Student: The target is a bacterial nucleotidyltransferase, with this sequence: MYKRDWRLFLMEILESINKIEKYTENIKSFEDFLLDSKTVDAVIRNLEIIGEAAGKIPEEIRNKANNIQWRQIIGLRNRLIHGYFAIDIAIVWEILQKDMPELKKNLLENFYSDIENLK

The starting minibinder is: DSEIDKIADNILEKYKNKDRRLYMIAKQFIKAAFKLAENGDKESLKKLIKLVKKSVKEAKKDSSDEEDKLILEFLEELLDFLEAVLKEMNQ

Tutor: Every structure and binding effect we discuss is predicted by computation, not measured.

Student: Could you tell me how binding shifts, if at all, with proline in place of the binder's Leu48, valine in place of Ser55 and methionine in place of Ala59? Leu48 touches the target's Leu34 and Leu35. Ser55 and Ala59 meet its Tyr84, and Ser55 hydrogen-bonds to its Phe85 and Ala86 backbone.

Tutor: Predicted binding shifts sharply downward, so the start remains the baseline. Pro48 keeps target Leu34, but Val55 and Met59 make no lasting contact. Valine's side chain cannot hydrogen-bond, and proline may disturb the helix.

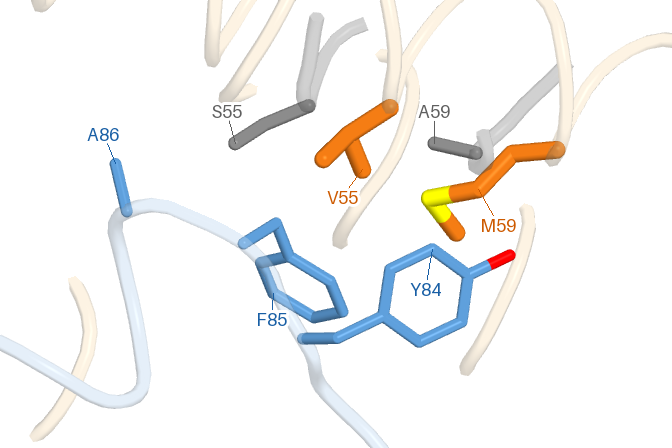
Valine in place of Ser55 and methionine in place of Ala59 near target Tyr84, Phe85 and Ala86, with old side chains gray, new ones orange and target residues blue. Dashes in these pictures mark polar contacts in a single prediction; the discussion ignores those that don't recur across predictions.

Student: What's the verdict on leucine in place of Gln28, asparagine in place of Lys47 and tyrosine in place of Leu51? Gln28 touches the target's Phe30 and hydrogen-bonds to its Glu94, Lys47 meets its Leu35, and Leu51 its Leu34 and Ala86.

Tutor: Neutral. Predicted binding is about unchanged, and the baseline stays. Leu28 loses the hydrogen bond but adds target Ala90 and Trp93. Asn47 keeps Leu35, while Tyr51 trades Ala86 for Leu35 and Phe85. Gains and losses may cancel.

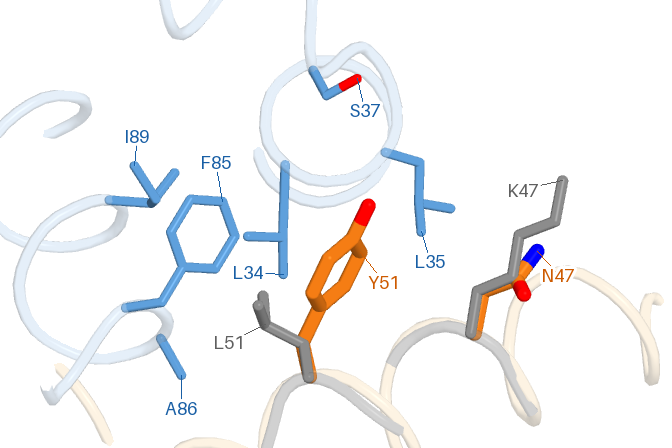
Tyrosine in place of Leu51 and asparagine in place of Lys47 near target Leu34, Leu35 and Phe85.

Student: Gain, loss or no change from glutamate in place of Lys47, histidine in place of Leu51 and leucine in place of Ala59? The originals touch the target's Leu35, its Leu34 and Ala86, and its Tyr84, respectively.

Tutor: A predicted loss, so we keep the baseline. Glu47 and Leu59 retain their partners, His51 trades target Ala86 for Phe85, and binder Ser55 slips off Tyr84. Histidine may be too polar for this greasy patch.

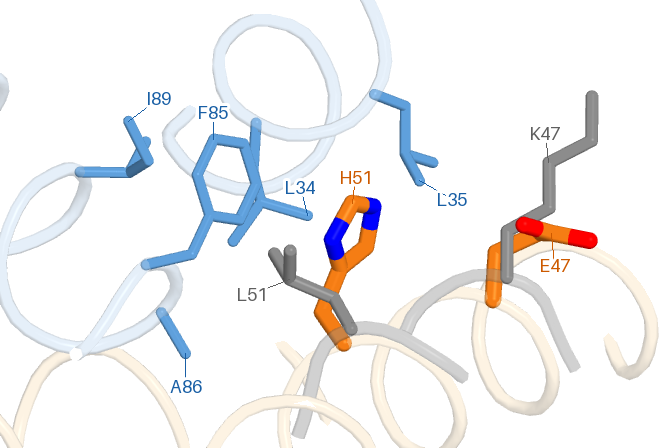
Histidine in place of Leu51 and glutamate in place of Lys47 near target Leu34, Leu35 and Phe85.

Student: Predict the consequence of arginine in place of Phe29 and serine in place of Ala59. Phe29 nestles among the target's Phe30, Leu34 and Ala86, and Ala59 meets its Tyr84.

Tutor: Probably much weaker engagement, and the baseline stands. No reliable binding arrangement emerges, so the contacts are unknown. Burying a charge among those hydrophobic residues is a plausible cause.

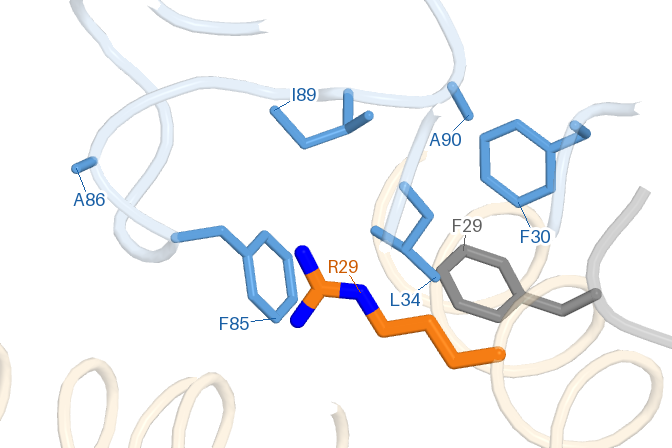
Arginine in place of Phe29 near target Phe30, Leu34 and Ala86.

Student: How does binding shift with alanine in place of Val52 and lysine in place of Ser55? Val52 grazes the target's Ala86, and Ser55 meets its Tyr84 and bonds to the neighboring backbone.

Tutor: Far downward in the prediction, again without a trustworthy arrangement, so neither edit is kept. Lysine is long and cannot accept hydrogen bonds from backbone amides, which may matter here.

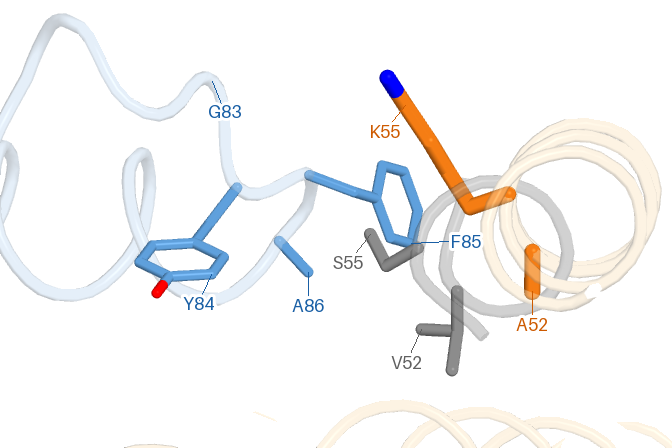
Lysine in place of Ser55 and alanine in place of Val52 near target Tyr84, Phe85 and Ala86.

Student: What's the verdict on isoleucine in place of Leu51, which touches the target's Leu34 and Ala86, and aspartate in place of Ser55, its backbone's hydrogen-bond partner?

Tutor: Favourable: predicted binding improves, and both edits enter the baseline. Ile51 adds target Phe85. Asp55 keeps the backbone bonds and rests against Tyr84, Phe85 and Ala86, although binder Asp68 loses its bond to Tyr84. A target helix begins here, and aspartate suits the exposed amides at a helix start. Either edit could be responsible.

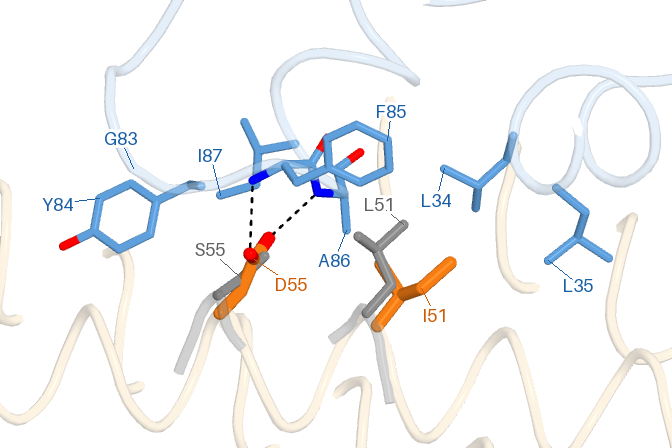
Aspartate in place of Ser55 and isoleucine in place of Leu51 near target Leu34, Tyr84, Phe85 and Ala86.

Student: Gain, loss or no change from histidine in place of Gln28, arginine in place of Lys35 and methionine in place of Leu48? Gln28 meets the target's Phe30 and Glu94, Lys35 now just brushes its Ser29 and Glu31, and Leu48 touches its Leu34 and Leu35.

Tutor: A predicted gain, and all three join the baseline. His28 keeps the hydrogen bond to target Glu94 and adds Trp93. Arg35 forms a salt bridge with Glu31, Met48 trades Leu35 for Glu31, and binder Ile25 reaches target Ile91. Combining ring packing with polar pairing probably helps, though no edit is isolated.

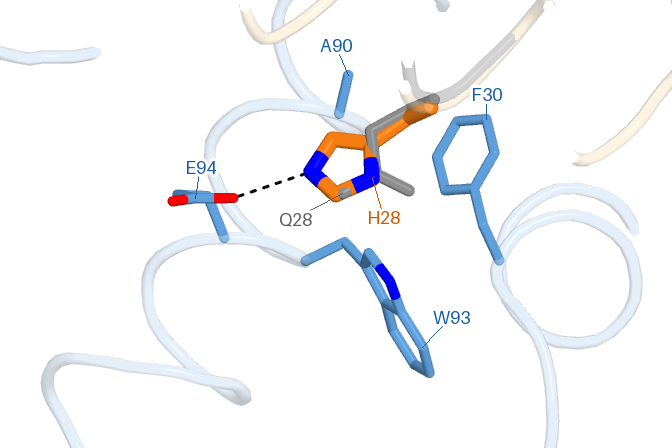
Histidine in place of Gln28 near target Phe30, Trp93 and Glu94.

Student: Predict the consequence of leucine in place of Met24, arginine in place of Ala32 and threonine in place of Ile71. Met24 touches the target's Ile91 and Glu94, Ala32 its Glu31, and Ile71 its Tyr84.

Tutor: Probably far weaker engagement, so the baseline holds. Arg32 gains a salt bridge with target Glu31, but Leu24 loses steady contact and Thr71 moves to Phe85. The whole binder shifts, pulling its Phe29 off target Leu34 and Ala86. Arginine's bulk may force that move.

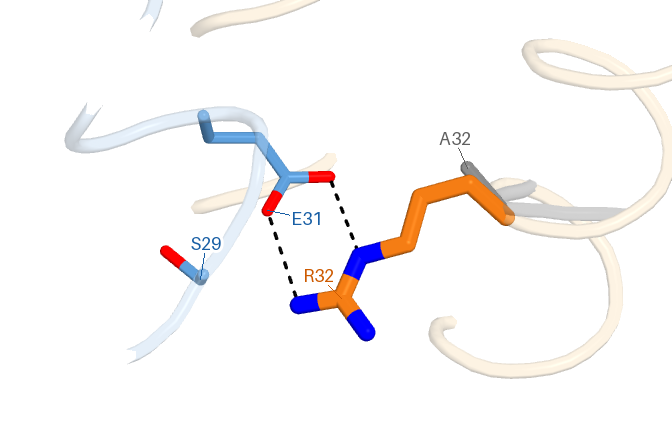
Arginine in place of Ala32 near target Ser29 and Glu31, with the baseline binder overlaid on this design's pose.

Student: How does binding shift with methionine in place of Phe29, glutamine in place of Arg35 and isoleucine in place of Leu75? Phe29 contacts the target's Phe30, Leu34 and Ala86, Arg35 pairs with its Glu31, and Leu75 touches its Ile87.

Tutor: It is predicted to shift downward, and the baseline stays. Ile75 adds target Tyr84, but Met29 retains only Phe30, and Gln35 cannot form the salt bridge. Binder Asp55 also loses a bond the baseline makes to target Ile87's backbone. Methionine may fill the hydrophobic patch less well than a ring.

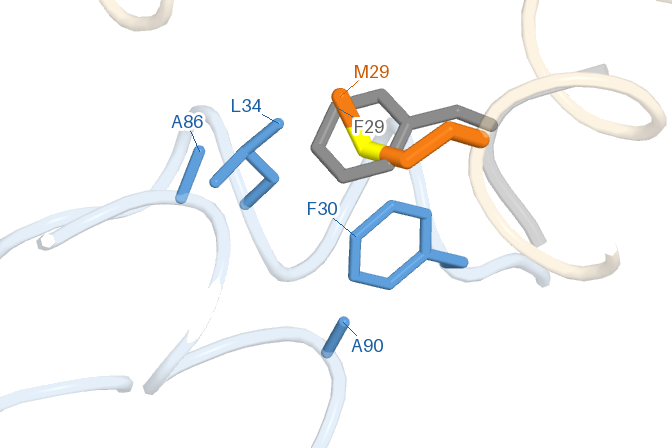
Methionine in place of Phe29 near target Phe30, Leu34 and Ala86.

Student: What's the verdict on leucine in place of Ile25, leucine in place of Phe29 and isoleucine in place of Asp55? Ile25 touches the target's Ile87, Ala90 and Ile91, Phe29 fills the hydrophobic patch, and Asp55 bonds to the target's backbone.

Tutor: Very unfavourable, with much weaker predicted binding, so nothing carries forward. Leu25 trades target Ile91 for Ala86, Leu29 keeps only Phe30, and Ile55 touches Phe85 and Ala86 without hydrogen bonds. Packing alone seems a poor substitute at 55.

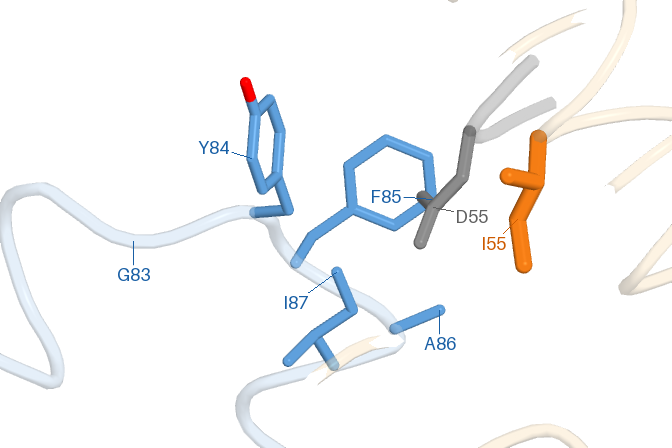
Isoleucine in place of Asp55 near target Tyr84, Phe85, Ala86 and Ile87.

Student: Gain, loss or no change from isoleucine in place of Arg35, glutamate in place of Leu36 and histidine in place of Asp68? Arg35 and Leu36 both meet the target's Glu31, and Asp68 skims its Tyr84.

Tutor: A predicted loss, leaving the baseline intact. His68 settles against target Tyr84, but the salt bridge disappears and Glu36 puts negative charge beside Glu31. Attraction probably gives way to repulsion.

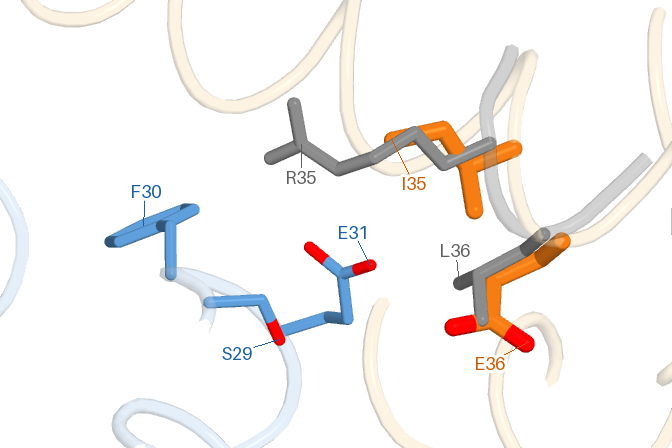
Isoleucine in place of Arg35 and glutamate in place of Leu36 near target Ser29, Phe30 and Glu31.

Student: Predict the consequence of alanine in place of Arg21, glycine in place of Phe29 and alanine in place of Val52. Arg21 touches the target's Ile81, Phe29 its hydrophobic patch, and Val52 grazes its Ala86.

Tutor: Probably much weaker engagement, so we keep the baseline. Neither alanine holds a contact, and Gly29 hardly reaches target Phe30. Removing the ring likely leaves a hollow, and glycine may loosen the helix.

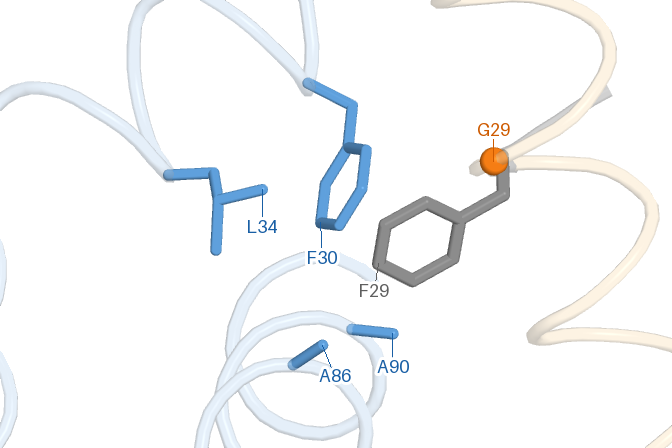
Glycine in place of Phe29 near target Phe30, Leu34 and Ala86.

Student: How does binding shift with proline in place of Phe29, from that same patch, and arginine in place of Lys47, which touches the target's Leu35?

Tutor: Downward in the prediction, and the baseline stands. Arg47 adds a hydrogen bond to target Leu35's backbone, but Pro29 touches only Phe30, and binder Asp55 loses its bond to Ile87. The new bond apparently cannot offset the lost packing.

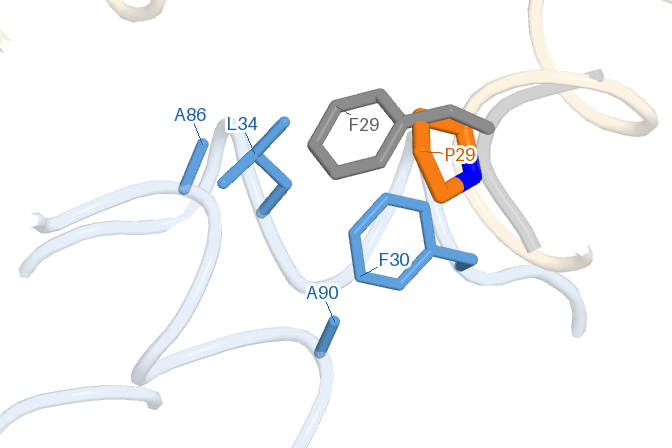
Proline in place of Phe29 near target Phe30, Leu34 and Ala86.

Student: What's the verdict on tryptophan in place of Phe29, which meets the target's Phe30, Leu34 and Ala86, and leucine in place of Ala32, beside its Glu31?

Tutor: Unfavourable, with weaker predicted binding, so neither is kept. Trp29 preserves the packing and hydrogen-bonds to target Ala86's backbone, while Leu32 adds Phe30. However, binder Leu36, Lys47 and Met48 lose contacts, and binder Asp41 nears the like-charged target Glu31. The combined bulk may displace neighbors.

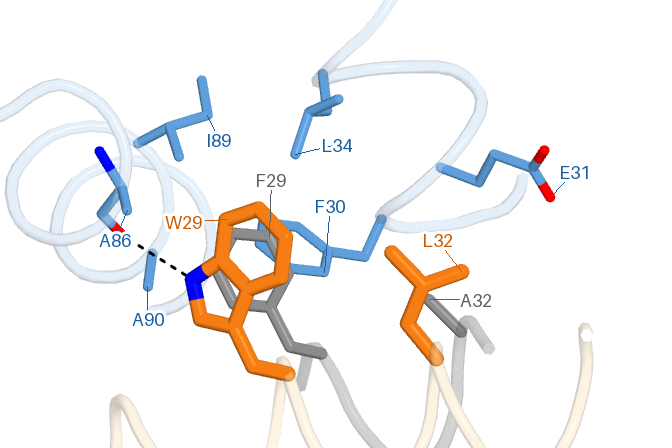
Tryptophan in place of Phe29 and leucine in place of Ala32 near target Phe30, Glu31, Leu34 and Ala86.

Student: Gain, loss or no change from tryptophan in place of Phe29, asparagine in place of Asp55 and threonine in place of Ile71? Phe29 occupies the hydrophobic patch, Asp55 bonds to the target's backbone from Phe85 to Ile87, and Ile71 touches its Tyr84.

Tutor: Essentially no predicted change, and the baseline stays. Trp29 again packs and hydrogen-bonds, Asn55 keeps the bonds to target Phe85 and Ala86, and Thr71 keeps Tyr84. Trp29 and Thr71 seem tolerable here, which casts suspicion on enlarging Ala32 in their earlier designs, without proving it.

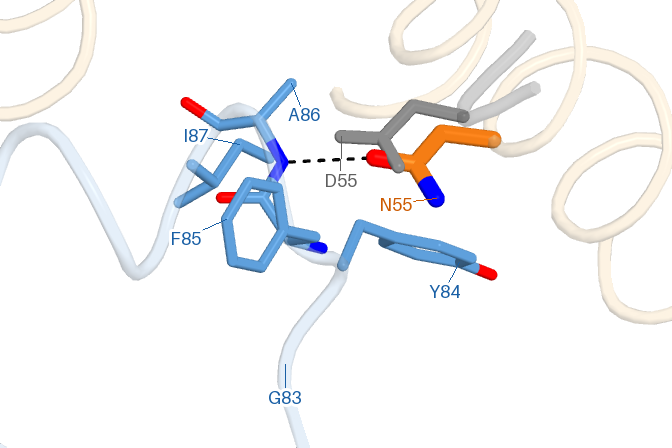
Asparagine in place of Asp55 near target Tyr84, Phe85, Ala86 and Ile87.

Student: Predict the consequence of valine in place of Met24, leucine in place of Phe29 and phenylalanine in place of Met48. Met24 touches the target's Ile91 and Glu94, Phe29 its Phe30, Leu34 and Ala86, and Met48 its Glu31 and Leu34.

Tutor: Probably weaker engagement, so the baseline holds. Val24 loses target Ile91, Leu29 loses Leu34, and Phe48 loses Glu31. The shorter side chains at 24 and 29 likely lack the reach.

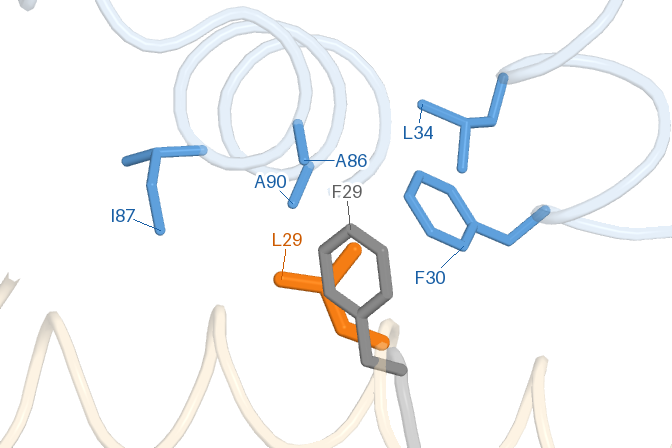
Leucine in place of Phe29 near target Phe30, Leu34 and Ala86.

Student: Which design is best overall?

Tutor: The one carrying His28, Arg35, Met48, Ile51 and Asp55. It is predicted to bind far better than the start, with a confidently modelled interface. Its sequence is: DSEIDKIADNILEKYKNKDRRLYMIAKHFIKAAFRLAENGDKESLKKMIKIVKKDVKEAKKDSSDEEDKLILEFLEELLDFLEAVLKEMNQ

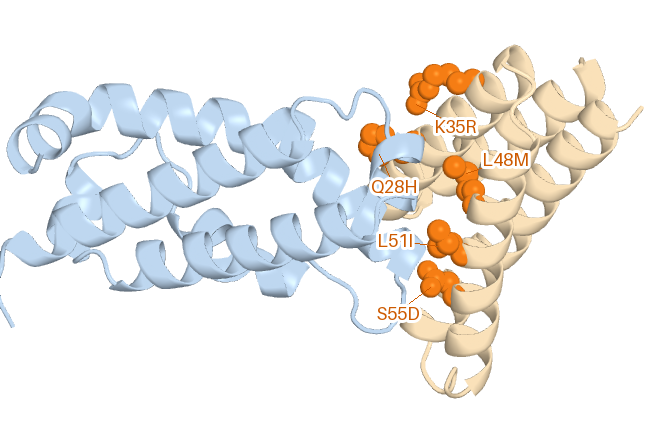
The final complex, with the target pale blue, the binder pale orange and side chains that differ from the start as orange spheres.

Student: What does this target want from a binder?

Tutor: The predictions favor an aromatic ring at binder position 29, against the target's Phe30, Leu34 and Ala86, flanked by hydrophobic Met24, Ile25, Met48 and Ile51. At 55 they favor a small hydrogen-bond acceptor, such as aspartate, facing the target's backbone from Phe85 to Ile87. His28 suits target Trp93 and Glu94, and Arg35 suits its Glu31.

They disfavor nonaromatic residues at 29, hydrophobic or positive ones at 55, negative charge near target Glu31, proline in the contacting helices, and probably anything larger than alanine at 32 or 59. Since the edits always come in groups, each single preference remains an inference.